The starting design is an antibody Fv set against a PPOX class F420-dependent enzyme from Actinomycetes.

Target: MSEKLKDLLDSPVFGTVATLQPDGSPHQSVVWVGRDADDLFFVTGVDKRKIRNLRPDPRLSVSVNPPDEPYGYAVISGTARFESAGSRRRMDELAVKYTGLTYAEHNPEVYRSLPELVTVHLTPEKIAARFL

Starting design: VH: EVQLVESGGGLVQPGGSLRLSCAASGFTFSNYNMHWVRQAPGKGLEWVAATHPQFGKTTYADSVKGRFTISADTSKNTAYLQMNSLRAEDTAVYYCARTKEYSGNTFGYWGQGTLVTVSS VL: DIQMTQSPSSLSASVGDRVTITCRASQSIFKLLAWYQQKPGKAPKLLIYSADRLQSGVPSRFSGSRSGTDFTLTISSLQPEDFATYYCQQGFSGGTFGQGTKVEIK

Predicted structure:
């Protein structure tokens, strides 16, 4: 993973996640993204469509765009790895990145009612990037 | 250029009150979190308080909760620290700081500080 | 509150030496750690953010690393202008600082 891509993933860009539905059709959704060394990750509810798609078919891609370069992009593709333990703390890592507050600090009532979370880790197998 | 200028420091008796100001320029003030960090003479740095104007939230160190209030006036590009019930241990140089982008609550920009002395 | 344990409290070294300063967080702060340099009478200056990212304008002899909750600042070849006090700071919740490390040049 290049230093420019690390810079982009560390910025407040939103990731568009593509997964495959059981019938082979695409599904997309928007997530906060984090970087852990050369991997990227996101956190979501265990029952979300993207998670239901990834369990039987773990192939995914994540697209990110620099906000100040309209032709710039990176698409990172690979296979999902799931981490259940510590996913609330991973969500807080992302919340601090994007807001400066943990989820509990931002909205303690919503935090207490959050569903079970899972972390999706992606080690890049392919990277397509232009104009970063 | 980002600039932060603290003012309002001075000598105050224990139990007294003081209001610090941090005048900001060179960035869109409402988009950033502002912090106060203090340093007692000959001592290390101590985080005091933060304001997160995009979310209407404030956070405080335990040592100042209930006594200090952080606020911001976006029309004046100014953060404030209202300090009540001051104690001798509040004697310090007070810095305002703005966060480094997307690094959590870490500080890319600092003012030069204003001295608060709490003494009888 | 998250506690940051910084060591050593002071050290003496010669120009050209490699200097290493460590911090340990009392709980996970992920990579949300910064290192600052402070000279007497001056505001702190950000050196390293996100554990290992070099702030713009900071010499490349400064570097940071992370292993779990253990964090290290390294100065690869100490220069006379590096005489200062260094602080680590967690940026996860609040903003707790380590106690500082005074670096003295022999």
């Amino acid at each position: 993973m290049s230093e420019k891509l690390k810079d982009l993933l560390d910025s407040p860009v939103f990731g568009t996640v593509a997964t495959l539905q059981p019938d082979g059709s695409p599904h997309q959704s928007v997530v906060w993204v984090g970087r852990d060394a050369d991997d990227l990750f996101f956190v979501t509810g265990v029952d979300k469509r993207k998670i239901r798609n990834l369990r039987p078919d773990p192939r995914l891609s994540v697209s990110v765009n620099p906000p100040d370069e309209p032709y710039g992009y990176a698409v990172i593709s690979g296979t999902a790895r799931f981490e259940s333990a510590g996913s609330r703390r991973r969500m807080d890592e992302l919340a601090v990145k994007y807001t400066g507050l943990t989820y509990a600090e931002h909205n303690p009532e919503v935090y207490r009612s959050l569903p079970e979370l899972v972390t999706v880790h992606l080690t890049p197998e392919k990277i397509a990037a232009r104009f970063l | 250029e980002v600039q932060l200028v603290e003012s309002g420091g001075g000598l105050v008796q224990p139990g007294g009150s003081l209001r610090l100001s941090c005048a900001a320029s060179g960035f869109t003030f409402s988009n950033y979190n502002m912090h106060w960090v203090r340093q007692a003479p000959g001592k290390g740095l101590e985080w005091v308080a933060a304001t997160h104007p995009q979310f209407g939230k404030t956070t405080y160190a335990d040592s100042v909760k209930g006594r200090f209030t952080i606020s911001a006036d976006t029309s004046k590009n100014t953060a404030y620290l209202q300090m009540n019930s001051l104690r001798a241990e509040d004697t310090a140089v007070y810095y305002c700081a703005r966060t480094k982008e997307y690094s959590g609550n870490t500080f890319g920009y600092w003012g030069q500080g204003t001295l608060v002395t709490v003494s009888s | 509150d998250i506690q940051m344990t910084q060591s050593p409290s002071s050290l003496s070294a010669s120009v050209g030496d490699r200097v290493t300063i460590t911090c340990r967080a009392s709980q996970s702060i992920f990579k949300l750690l910064a290192w600052y340099q402070q000279k007497p009478g001056k505001a702190p200056k950000l050196l390293i953010y996100s554990a290992d990212r070099l702030q713009s304008g900071v010499p490349s002899r400064f570097s940071g690393s992370r292993s779990g909750t253990d964090f290290t600042l390294t100065i690869s070849s100490l220069q006379p202008e590096d005489f200062a006090t260094y602080y680590c700071q967690q940026g996860f919740s609040g903003g707790t600082f380590g106690q500082g490390t005074k670096v003295e040049i022999k």

Binder residues carry H: or L: for the heavy or light chain and are numbered sequentially along each; target residues have no prefix. Both chains sit on the largely helical stretch from R89 to H106. Near the target's N-terminus, L:K31 and L:R53 form salt bridges with D10 and D7, respectively. All structures and outcomes here come from computation, and none from measurement.

## Round 1

H:Y102 rests on S11 and P12, H:N105 hydrogen-bonds to the G100 backbone, and L:F92 lies against D92, V96 and T102. True or false: H:Y102F+H:N105D+L:F92Y weakens binding.

True, predicted binding is far weaker. No reliable pose emerges, and the effects of the three replacements cannot be separated.

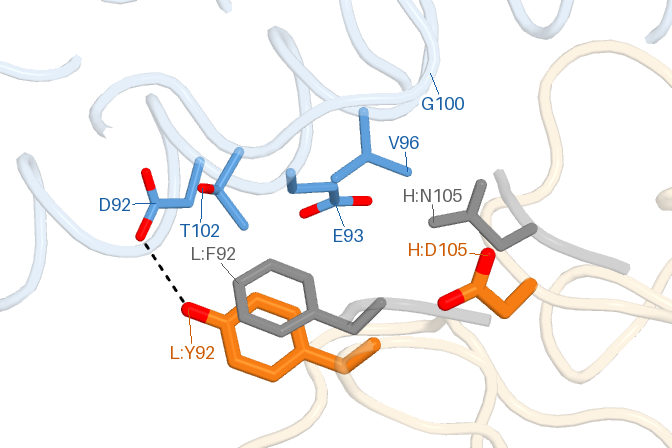
L:F92Y and H:N105D near D92, V96, G100 and T102, with old side chains gray, new ones orange and target residues blue. These views use one predicted model apiece and draw its polar contacts as dashes; a bond that most other predictions lack is treated as absent in the text.

## Round 2

L:S93 hydrogen-bonds to E105. Is L:S93H a gain, a loss or neutral?

A predicted loss. Histidine only grazes T102 and E105, and a new salt bridge from L:R53 to E3 does not compensate. The small serine hydroxyl probably meets the carboxylate at a better distance.

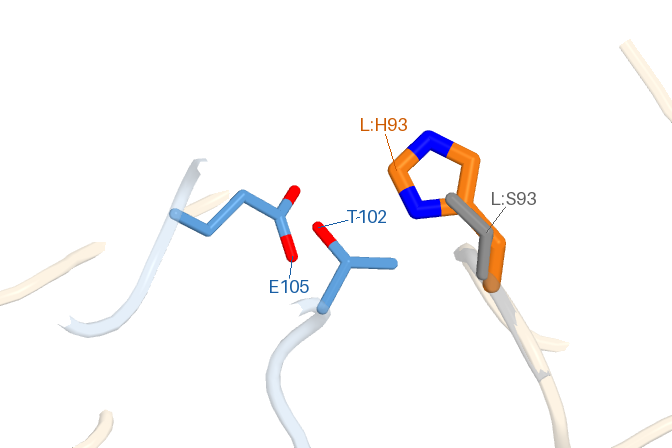
L:S93H beside T102 and E105.

## Round 3

L:F30 leans on R89 and E93. What's the verdict on L:F30Y?

Unfavorable, with far weaker binding expected. The variant cannot be placed with confidence. Since only a hydroxyl is added, the site may lack room or a polar partner at the ring's tip.

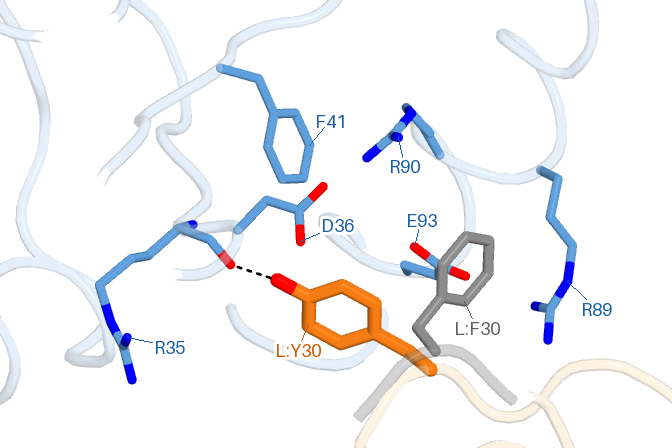
L:F30Y among R35, D36, F41, R89, R90 and E93.

## Round 4

L:S93Y puts a phenol ring in place of the serine bonded to E105. Does it weaken binding?

Yes, according to the prediction. Tyrosine lies against E105 without the hydrogen bond, while L:R53 gains a salt bridge to E3 and L:F92 reaches E93. As with histidine, the lost bond or the added bulk seems to outweigh the new contacts.

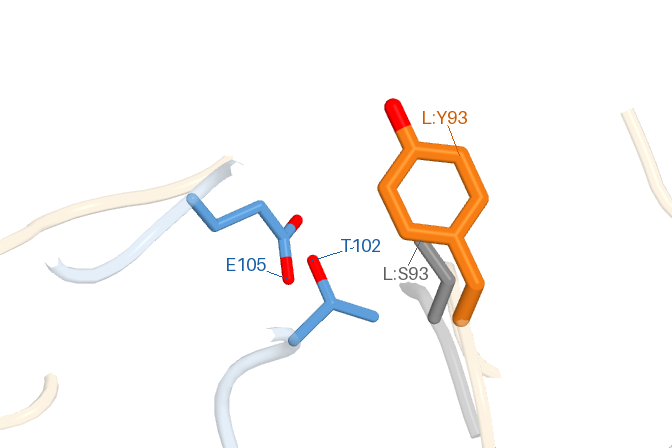
L:S93Y beside T102 and E105.

## Round 5

L:F30N trades the ring on R89 and E93 for a small amide. Is it an upgrade?

No, a predicted downgrade, though milder than with tyrosine. The pose is again uncertain. Both replacements add polarity, suggesting that a nonpolar ring better suits the aliphatic stems of these charged target residues.

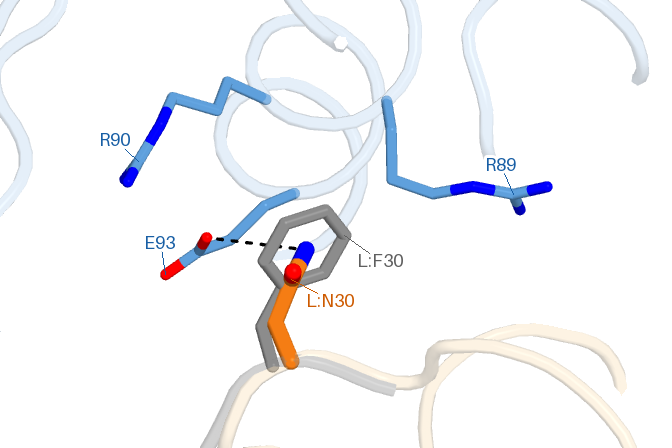
L:F30N beside R89, R90 and E93.

## Round 6

L:F30 contacts R89 and E93, L:K31 pairs with D10 near the like-charged R35, and L:G94 brushes E105. True or false: L:F30Y+L:K31S+L:G94V makes a weaker binder.

True, and the computed loss is large, with no dependable pose. Serine cannot keep the salt bridge, but L:F30Y is very costly alone, so the other replacements cannot be judged.

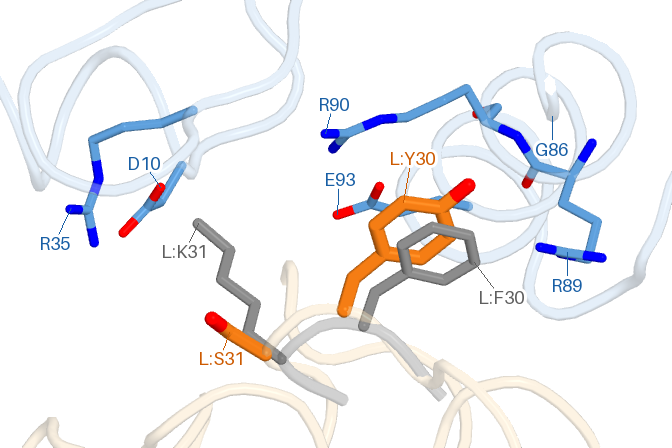
L:F30Y and L:K31S near D10, R35, R89 and E93, with the variant laid onto the earlier design's pose.

## Round 7

H:N33 hydrogen-bonds to the T99 backbone, H:G104 just reaches V96, and L:K31 pairs with D10. Is H:N33Y+H:G104R+L:K31R a gain, a loss or neutral?

A large predicted loss. The modelled complex is too uncertain to read. All three side chains grow, so crowding is plausible, but no single one can be blamed.

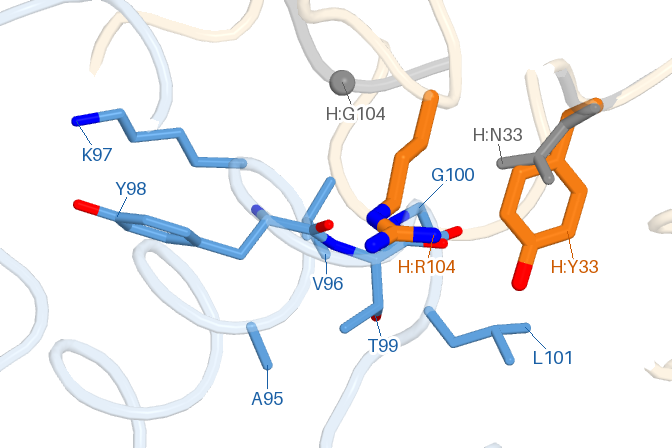
H:G104R and H:N33Y along A95 to L101, with the variant laid onto the earlier design's pose.

## Round 8

L:F92 covers D92, V96 and T102. What's the verdict on L:F92T?

Unfavorable: modelled binding falls sharply, and no trustworthy pose remains. Threonine is probably too short and polar to cover the patch around V96 as the ring does.

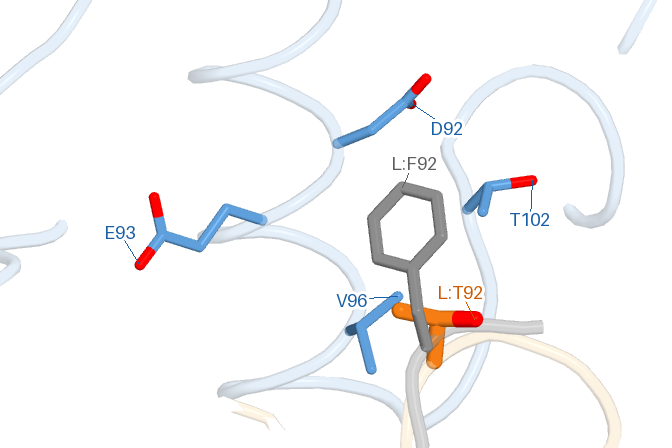
L:F92T near D92, E93, V96 and T102, with the variant laid onto the earlier design's pose.

## Round 9

H:N33K replaces the amide bonded to the T99 backbone with a long, charged side chain. Does it weaken binding?

Yes, the predicted drop is steep. The binder's placement is unresolved, but lysine may overshoot a backbone partner that asparagine reaches neatly.

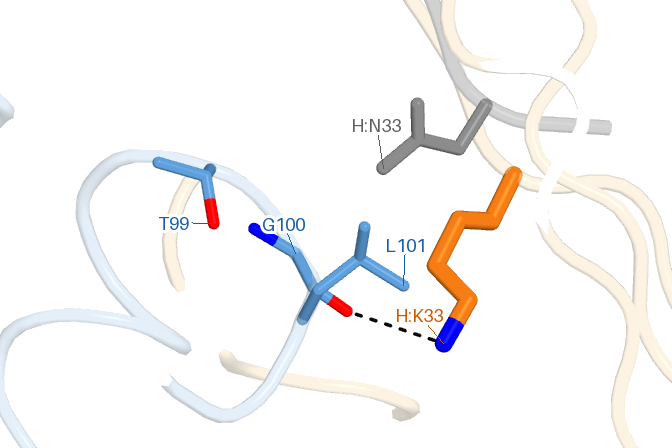
H:N33K beside T99, G100 and L101.

## Round 10

The starting design is still the current lead, with H:Y102 on S11 and P12. Is H:Y102R an upgrade?

Yes, a large predicted upgrade, and it becomes the current lead. The arginine makes no lasting target contact. Instead, neighboring H:S103 now hydrogen-bonds to the Y98 backbone and nestles against Y98 and T99. Replacing the ring may let this loop, CDR-H3, settle onto the end of the target helix.

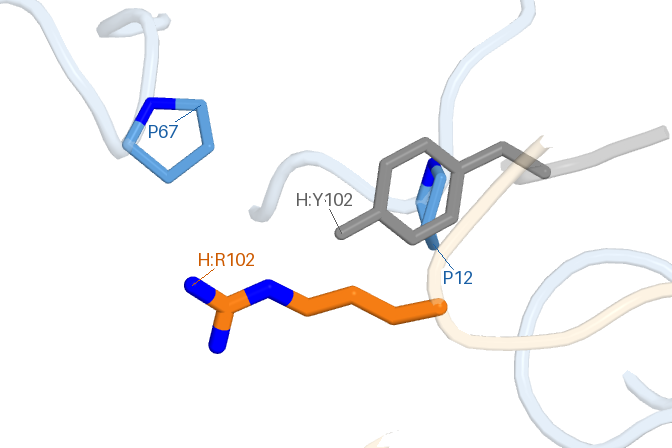
H:Y102R near P12 and P67, with the old binder laid onto the new pose.

## Round 11

L:G95, in CDR-L3, has no consistent contact with the target. True or false: L:G95L weakens binding.

False, predicted binding strengthens, and the replacement joins the current lead. Leucine makes no steady contact either, and H:K57 loses its packing against L101. The contacts do not explain the gain.

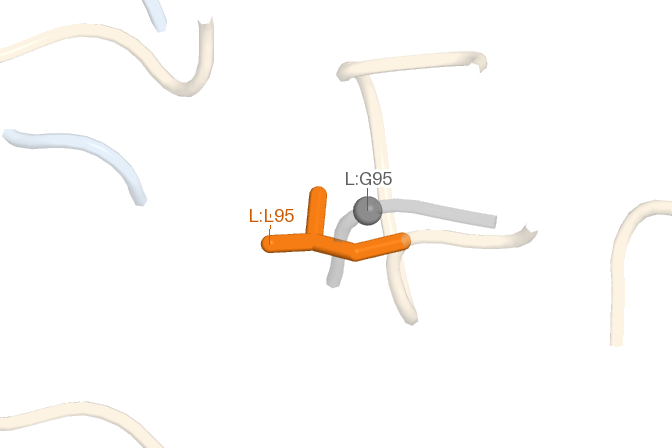
L:G95L, with no target residue close enough to draw.

## Round 12

L:S28 lightly touches R89. Is L:S28N a gain, a loss or neutral?

Neutral in the prediction, so the current lead stays. Asparagine touches R89 just as lightly, suggesting that either small polar residue fits. Elsewhere, H:K57 gains a bond to the H106 backbone while H:H52 loses its packing against G100.

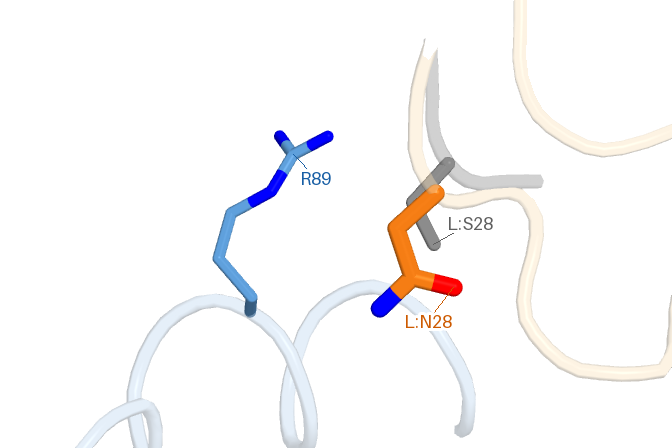
L:S28N beside R89.

## Round 13

H:H52 sits on G100 and L101, while H:F29 and H:N31 have no stable target contact. What's the verdict on H:F29I+H:N31M+H:H52Y?

Favorable: computed binding improves, and all three enter the current lead. H:Y52 covers the same residues, and the other two still make no steady contact. H:K57 gains packing against L101 and a bond to the H106 backbone, and the L:G94 backbone bonds to E105. The larger ring may seat better over the exposed glycine, but its contribution is not isolated.

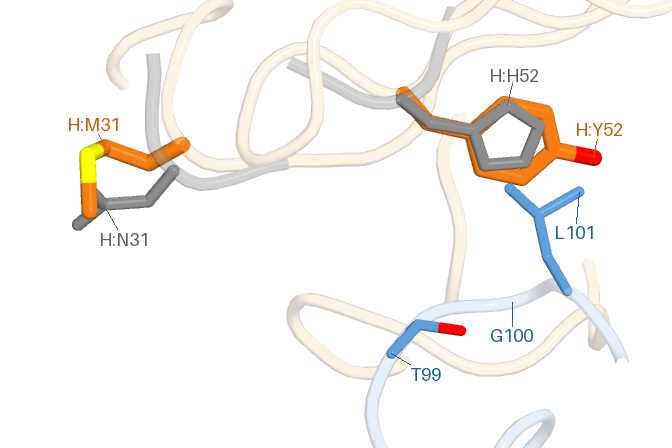
H:H52Y and H:N31M with T99, G100 and L101.

## Round 14

H:S103 hydrogen-bonds to the backbones of K97 and Y98 and lies against Y98 and T99. Does H:S103T weaken binding?

No, predicted binding looks about the same, and the current lead keeps serine. Threonine preserves those contacts, presumably through its own hydroxyl, although the bond from L:G94 to E105 disappears.

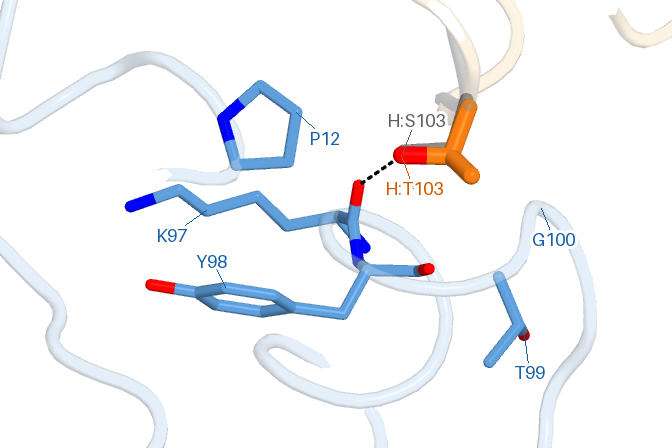
H:S103T near P12 and K97 to G100.

## Round 15

H:G104 bonds backbone to backbone with V96, and the L:S28 backbone bonds to R89. L:K31 pairs with D10 and bonds to the R35 backbone. Is H:G104L+L:S28V+L:K31F an upgrade?

No, a large predicted downgrade. H:L104 presses against Y98, T99 and G100, and L:V28 keeps the backbone bond, but L:F31 only skims D36. H:N33 loses its bond to T99, H:S103 its bond to K97, and H:E101 its contact with P12. New links from L:Q27 to R89 and L:R53 to D10 do not compensate. Leucine may pry the loop away while phenylalanine forfeits a charge pair, though neither is tested alone.

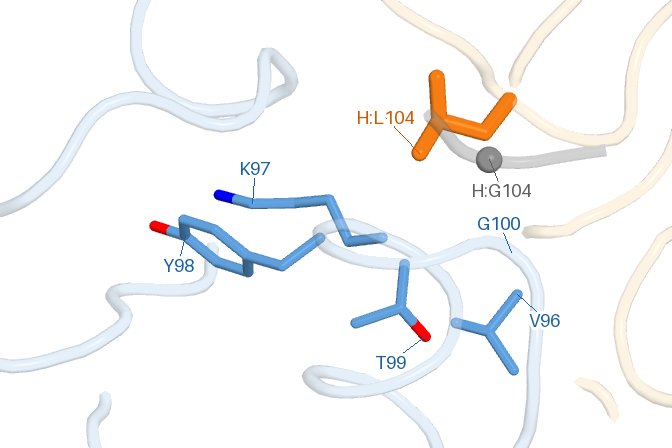
H:G104L beside V96 to G100.

## What the target wants

The best design overall is the starting design with H:F29I+H:N31M+H:H52Y+H:Y102R+L:G95L. It is predicted to bind far better than the start, with a confidently modelled interface.

Final design: VH: EVQLVESGGGLVQPGGSLRLSCAASGFTISMYNMHWVRQAPGKGLEWVAATYPQFGKTTYADSVKGRFTISADTSKNTAYLQMNSLRAEDTAVYYCARTKERSGNTFGYWGQGTLVTVSS VL: DIQMTQSPSSLSASVGDRVTITCRASQSIFKLLAWYQQKPGKAPKLLIYSADRLQSGVPSRFSGSRSGTDFTLTISSLQPEDFATYYCQQGFSGLTFGQGTKVEIK

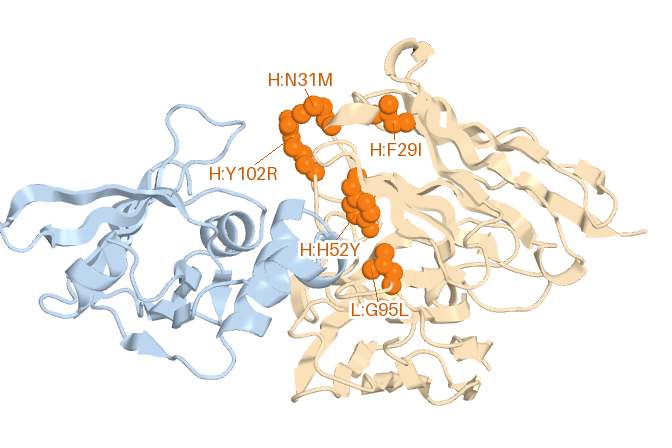
The whole final complex, with the target pale blue, the binder pale orange and side chains that differ from the start as orange spheres.

The predictions favor compact residues that hydrogen-bond to the target backbone from V96 to G100: asparagine at H:33, serine or threonine at H:103, and the retained H:G104 and H:N105, which are varied only in combinations. Arginine is favored over tyrosine at H:102, apparently by helping that loop settle.

They also favor phenylalanine at L:30, against R89, R90 and E93, and at L:92, over V96, with serine at L:93 bonding to E105. The best model also lays H:Y52 on G100 and L101, sets H:F55 and H:K57 against H106, and meets the acidic E3, D7 and D10 with positive charges at L:31 and L:53. Leucine at L:95 helps for reasons the contacts leave open.

The predictions disfavor polar replacements at L:30, threonine at L:92, bulky rings at L:93 and lysine at H:33. Less certainly, they argue against bulk at H:104 and against removing the charge at L:31.